# Substitutions in a minibinder against a DUF3224 domain-containing protein

The target was a DUF3224 domain-containing protein from Gammaproteobacteria.

Target sequence: MTLHISGIFQITSWDETTDIQHPDGAKQTSASITQMYSGDLEGVSQPKYIMCYTTDAQAVFCGYENVEVTINGKSGSFVLQHNGKFKQGVAISSFIIVPNSGQGELANIDGKGSFTSGEKGQANYQMEITSL

Starting binder sequence: NNNYRIRRVRVSIPLPAYDEMMAMLSTITIVRNTRRIEGDRVYITVEIPQLYVERVREFARRLN

All structures and effects on binding were predicted computationally rather than measured.

## The paired strands and neighbouring loops

The first variant was Y18N+N33E+R36T. Binder Y18, in helix 1, had rested against target K120 and G121. In binder strand 2, N33 had shared a backbone hydrogen bond with target E16, and R36 had grazed target T12 and S13. Carrying these substitutions, the binder was predicted to bind worse than the starting design, which remained the parent. Its N18 made no steady contact, its D19 lost a hydrogen bond to the target K120 backbone, and its E33 kept the backbone bond but brought a like charge near target E16. Either lost contacts or repulsion could have contributed.

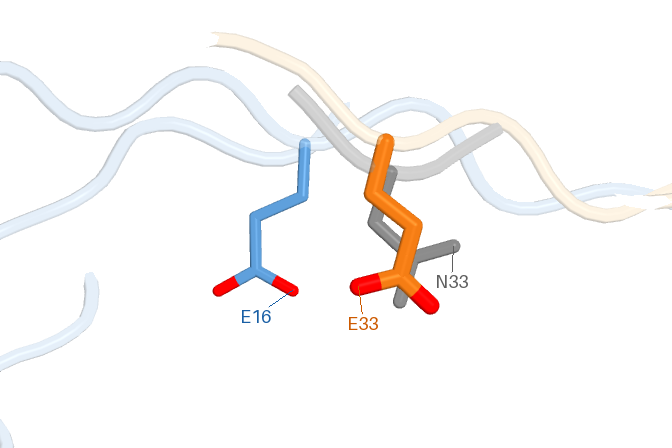
N33E beside target E16, with the old side chain in gray, the new one in orange and the target in blue. The close-ups each come from a single predicted structure, whose polar contacts are dashed; the text goes by what most predictions agree on, which may be fewer bonds.

P16S replaced a binder loop proline that lightly touched target K120. Predicted affinity went up, and this variant became the parent. Serine made equally marginal contact, so the contacts did not explain the gain; removing proline may have relaxed the loop backbone.

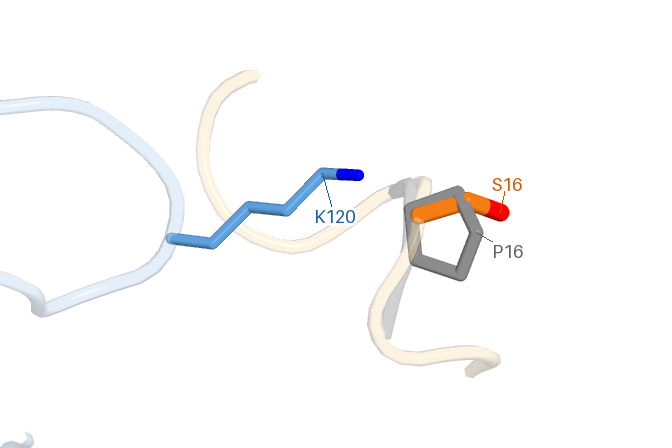
P16S with target K120.

T29I altered a binder loop residue that, in this parent, only brushed target Q21. Following T29I, computed binding was greatly reduced. The binder could not be placed confidently on the target. So slight an original contact offered little explanation, although the loop may have needed a polar side chain.

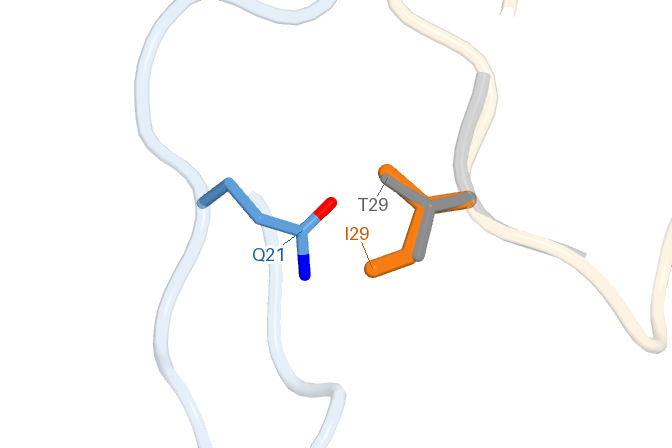
T29I near target Q21, superimposed on the parent's pose.

L15D replaced a binder loop leucine that lay against target K120. In this variant, the binder's predicted hold was far weaker. No reliable complex emerged. Leucine probably covered the hydrocarbon portion of the lysine, a role poorly suited to a short, charged aspartate.

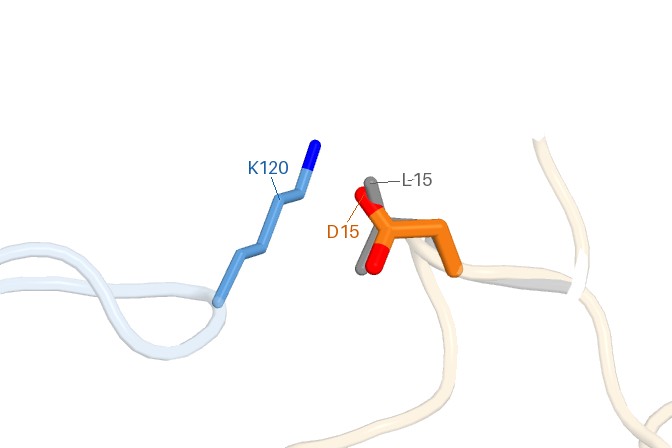
L15D near target K120, superimposed on the parent's pose.

I37L changed a residue of binder strand 2 whose backbone paired with target T12. Modelled recognition of the target was much poorer than in the parent. The binding geometry was uncertain, but isoleucine's β-branching, which favors extended strands, may have supported the pairing.

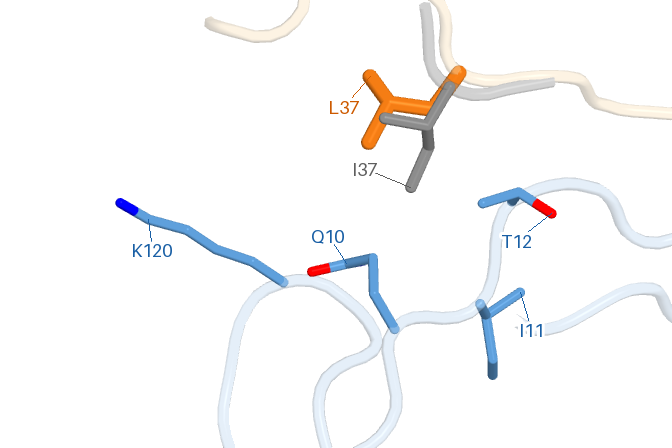
I37L with target Q10, I11, T12 and K120.

V31H lay in the same binder strand, where valine had formed a backbone hydrogen bond with target T18. Carrying V31H, the binder was expected to bind far worse than the parent. It adopted no well-defined pose, possibly because a polar ring fitted badly where an aliphatic side chain had been.

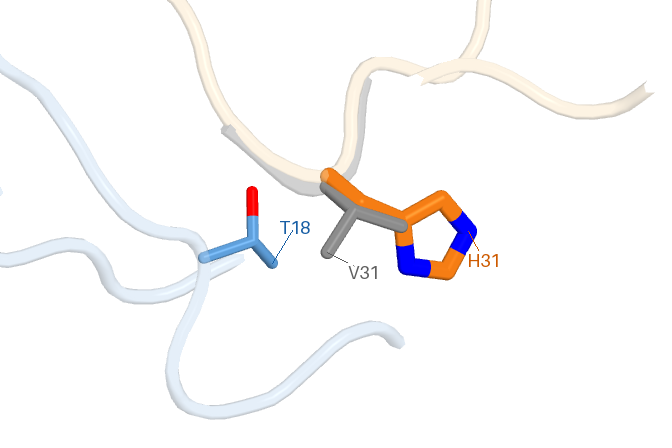
V31H near target T18, superimposed on the parent's pose.

L15M+N33I+T34K was also made on the P16S parent. Binder L15 had contacted target K120, binder N33 had paired with target E16, and binder T34 had both touched and hydrogen-bonded to target D15. Predicted affinity rose, and all three substitutions were carried forward. Methionine retained the lysine contact, isoleucine kept the backbone pairing, and binder K34 lay against target D15 without the hydrogen bond. Binder D19 also settled against target K120. Isoleucine's strand preference or a positive charge beside an acidic surface may have helped, but no substitution was tested alone.

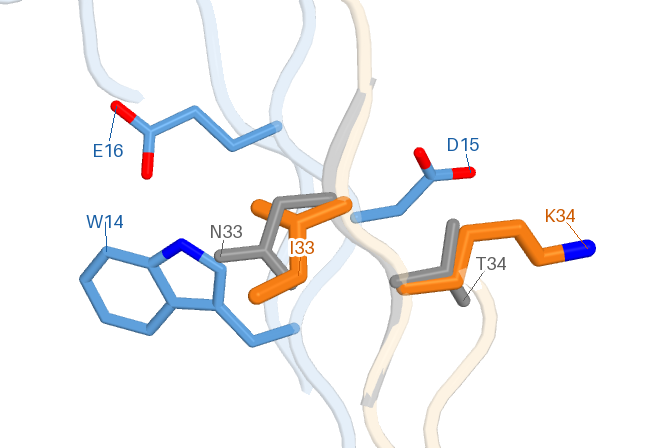
N33I+T34K with target W14, D15 and E16.

V31L revisited the binder valine paired with target T18. Following this substitution, computed binding was essentially unaltered, and valine was retained. Leucine preserved the backbone bond, suggesting that this position accepted another aliphatic residue more readily than histidine.

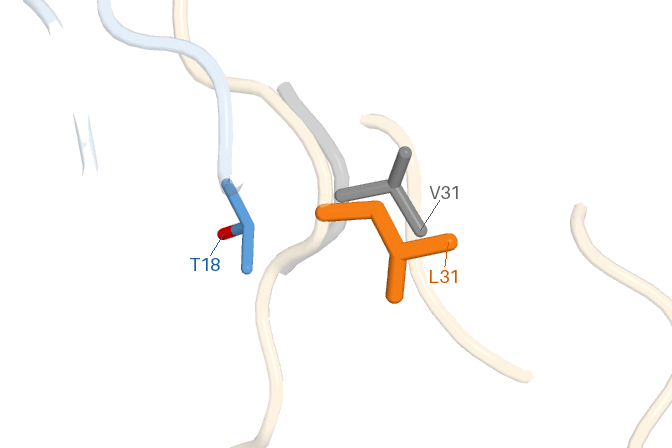
V31L with target T18.

## Helix 1 and the contacts at target D15

Y18F removed the hydroxyl from the binder tyrosine that lay across target K120 and G121. The binder's modelled hold on the target was much weaker. Phenylalanine still reached target K120 but not G121, and binder D19 no longer nestled against that lysine, although binder R36 gained contact with target S13. The hydroxyl may have helped seat the helix on the target loop.

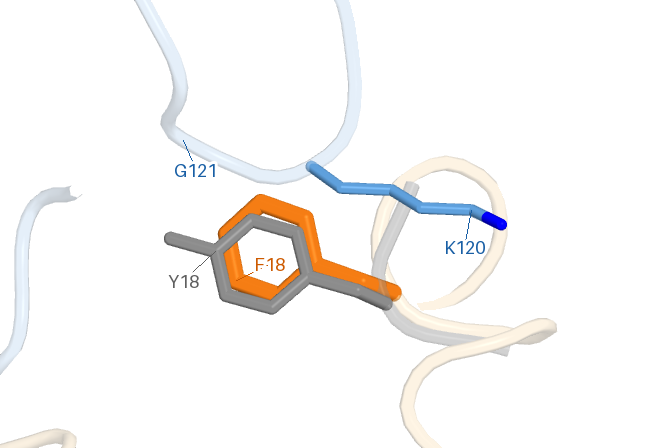
Y18F with target K120 and G121.

Y18D put an acidic residue in place of the same ring, beside target K120 and G121. Predicted recognition was far poorer than in the parent. Aspartate found no stable contact, and binder D19 lost both its packing and its hydrogen bond with target K120. A complementary charge apparently could not replace the ring's surface.

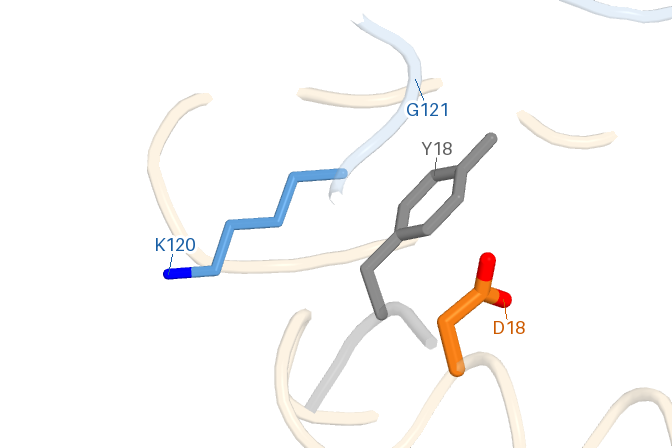
Y18D with target K120 and G121.

Y18N, now on its own, again replaced the tyrosine covering that target loop. Carrying Y18N, the binder was predicted to bind much worse than the parent. Asparagine made no lasting contact, and binder D19 again disengaged from target K120. The resemblance to Y18D suggested that losing tyrosine mattered more than the replacement's charge.

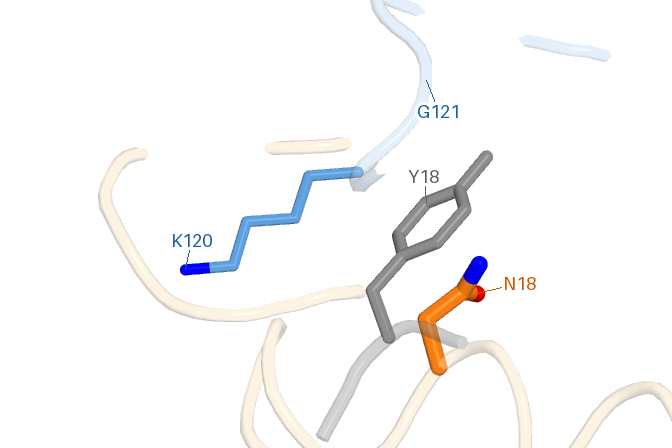
Y18N with target K120 and G121.

R32K changed the residue of binder strand 2 that formed a salt bridge with target D15. Predicted affinity fell sharply. Lysine kept the charge but lost the bridge, merely skimming target E16 and T17. The interaction probably depended on arginine's reach and broad guanidinium group.

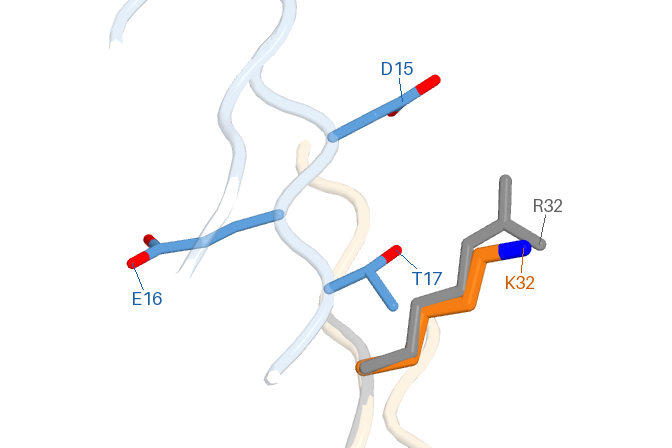
R32K with target D15, E16 and T17.

K34Y replaced the binder lysine resting on target D15. Following K34Y, computed binding was about the same, and the parent was kept. Tyrosine contacted both target S13 and D15, implying that a positive charge was dispensable here and that broader contact did not ensure a gain.

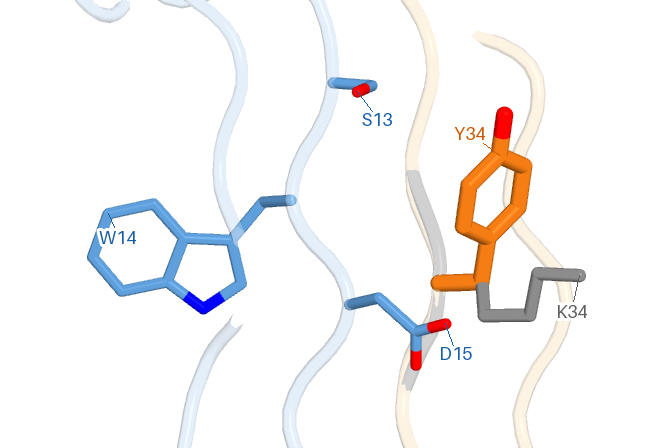
K34Y with target S13, W14 and D15.

## Around target K120 and W14

D19L replaced an aspartate in binder helix 1 that touched target E119 and K120 and hydrogen-bonded to the latter's backbone, despite the like charge of E119. The binder's predicted hold was far weaker. Leucine made no steady contact, and binder Y18 lost its contacts with target K120 and G121, although binder R35 gained a salt bridge with target E16. The hydrogen bond, which leucine's side chain cannot form, probably outweighed any repulsion.

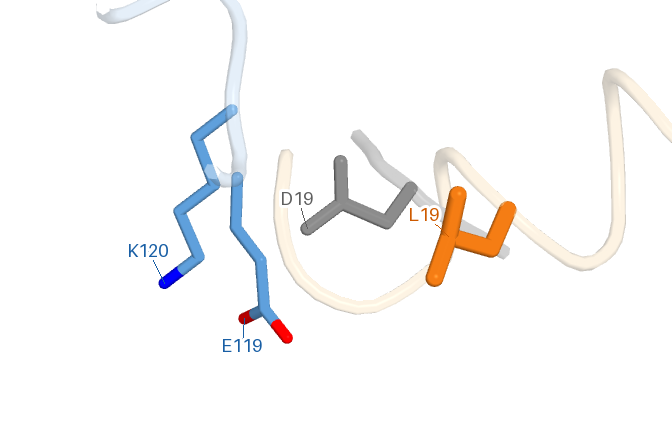
D19L with target E119 and K120.

D19Y+V31I+R32K altered the binder residues that bonded to target K120, T18 and D15, respectively. Modelled recognition was much poorer than in the parent. No dependable arrangement of the complex was obtained. R32K had been damaging alone and may have sufficed, leaving the effects of the other two unresolved.

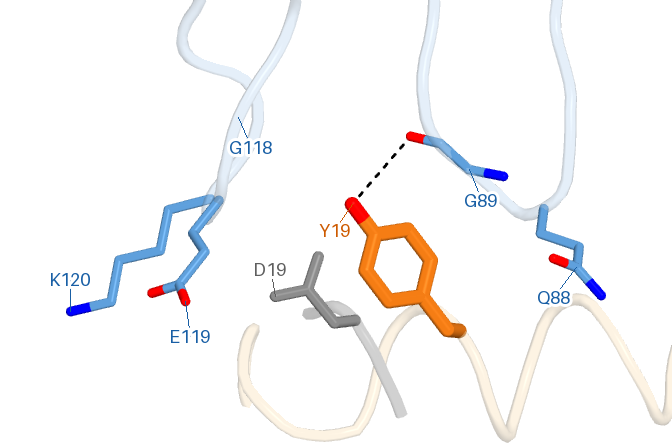
D19Y with target Q88, G89, G118, E119 and K120.

S16D changed the binder loop serine at the fringe of target K120. Carrying S16D, the binder was expected to bind much like the parent, so serine stayed. Aspartate formed a salt bridge with that lysine, whose benefit may have been offset by the cost of shedding water. The similar performance of serine and aspartate was consistent with the earlier gain arising from proline's removal.

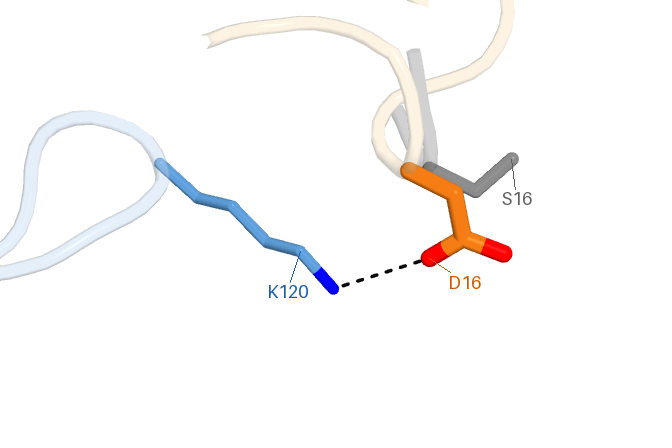
S16D with target K120.

Y18I exchanged the binder tyrosine on target K120 and G121 for a branched aliphatic residue. Predicted affinity dropped steeply. Isoleucine touched only the lysine, with which binder D19 lost its hydrogen bond and packing. As with phenylalanine, hydrophobicity alone seemed insufficient.

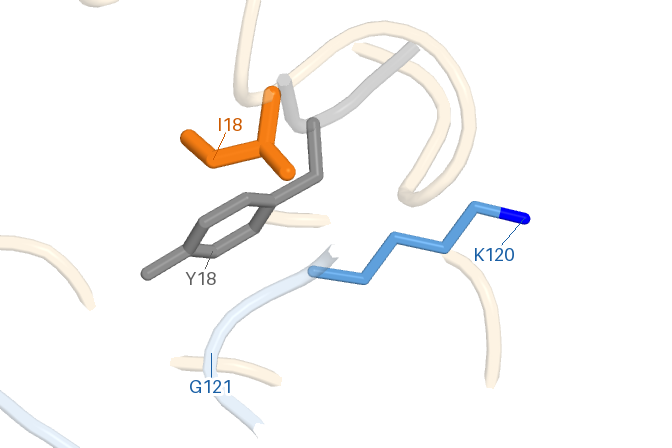
Y18I with target K120 and G121.

M15D replaced the binder methionine lying along target K120. Following M15D, computed binding was strongly reduced. The new aspartate scarcely reached the lysine, binder Y18 lost contact with target G121, and binder D19 lost its hydrogen bond. Together with L15D, this suggested that a nonpolar side chain here supported the neighbouring helix contacts.

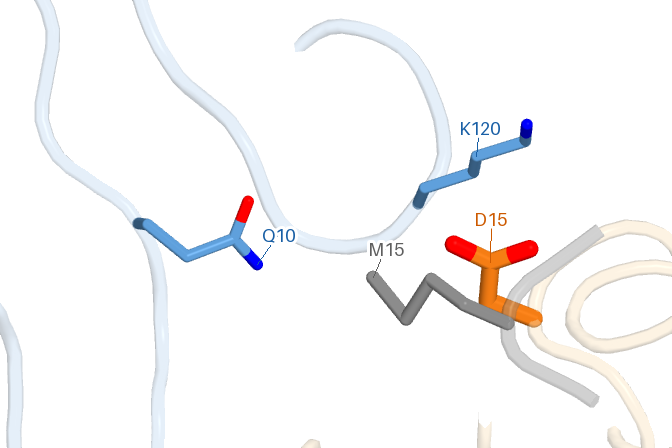
M15D with target Q10 and K120.

R35F changed an arginine in binder strand 2 that leaned on target W14 and paired with its backbone. The binder's predicted hold was stronger, and the substitution was kept. Phenylalanine preserved both interactions and also reached target I11. Its ring probably suited this hydrophobic patch better than a charged side chain did.

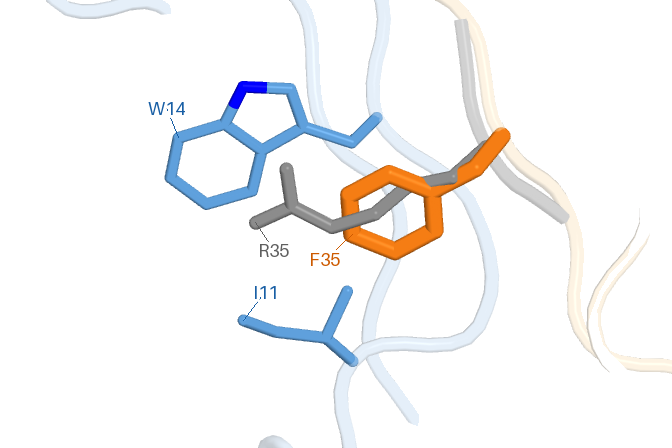
R35F with target I11 and W14.

## The whole interface

The best design carried L15M+P16S+N33I+T34K+R35F. Its interface was modelled with confidence, and it was predicted to bind far better than the starting design.

Final binder sequence: NNNYRIRRVRVSIPMSAYDEMMAMLSTITIVRIKFRIEGDRVYITVEIPQLYVERVREFARRLN

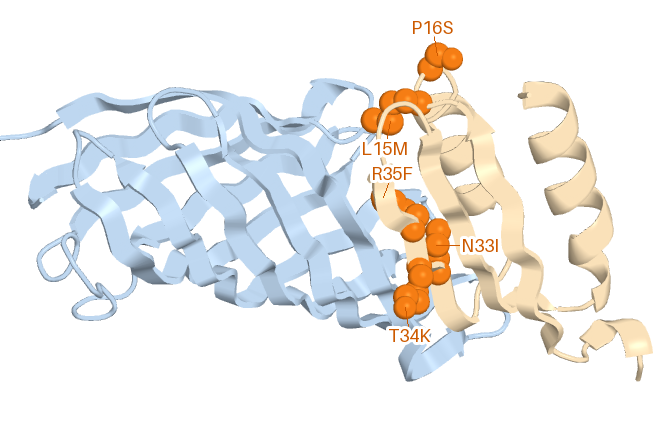
The final complex, with the target in pale blue, the binder in pale orange and side chains differing from the start as orange spheres.

The predictions favored a binder that paired with the target's strand, using the backbone at binder positions 30, 31, 33, 35 and 37 to meet target T18, E16, W14 and T12. Along this stretch they favored arginine at 32 to bridge to target D15, phenylalanine at 35 against target I11 and W14, valine or leucine over histidine at 31, isoleucine over leucine at 37, and threonine over isoleucine at 29. Binder position 34 accepted lysine or tyrosine. Isoleucine appeared preferable to glutamate at 33, though both were tested only in combinations.

At the target's E119–G121 loop, the predictions favored a binder with leucine or methionine at 15, serine or aspartate rather than proline at 16, tyrosine at 18 and aspartate at 19. They argued against aspartate at 15, leucine at 19 and every tested replacement of binder Y18. Even the conservative substitutions Y18F, R32K and I37L carried large predicted costs, suggesting that this target required particular side-chain shapes as well as suitable charge and hydrophobicity.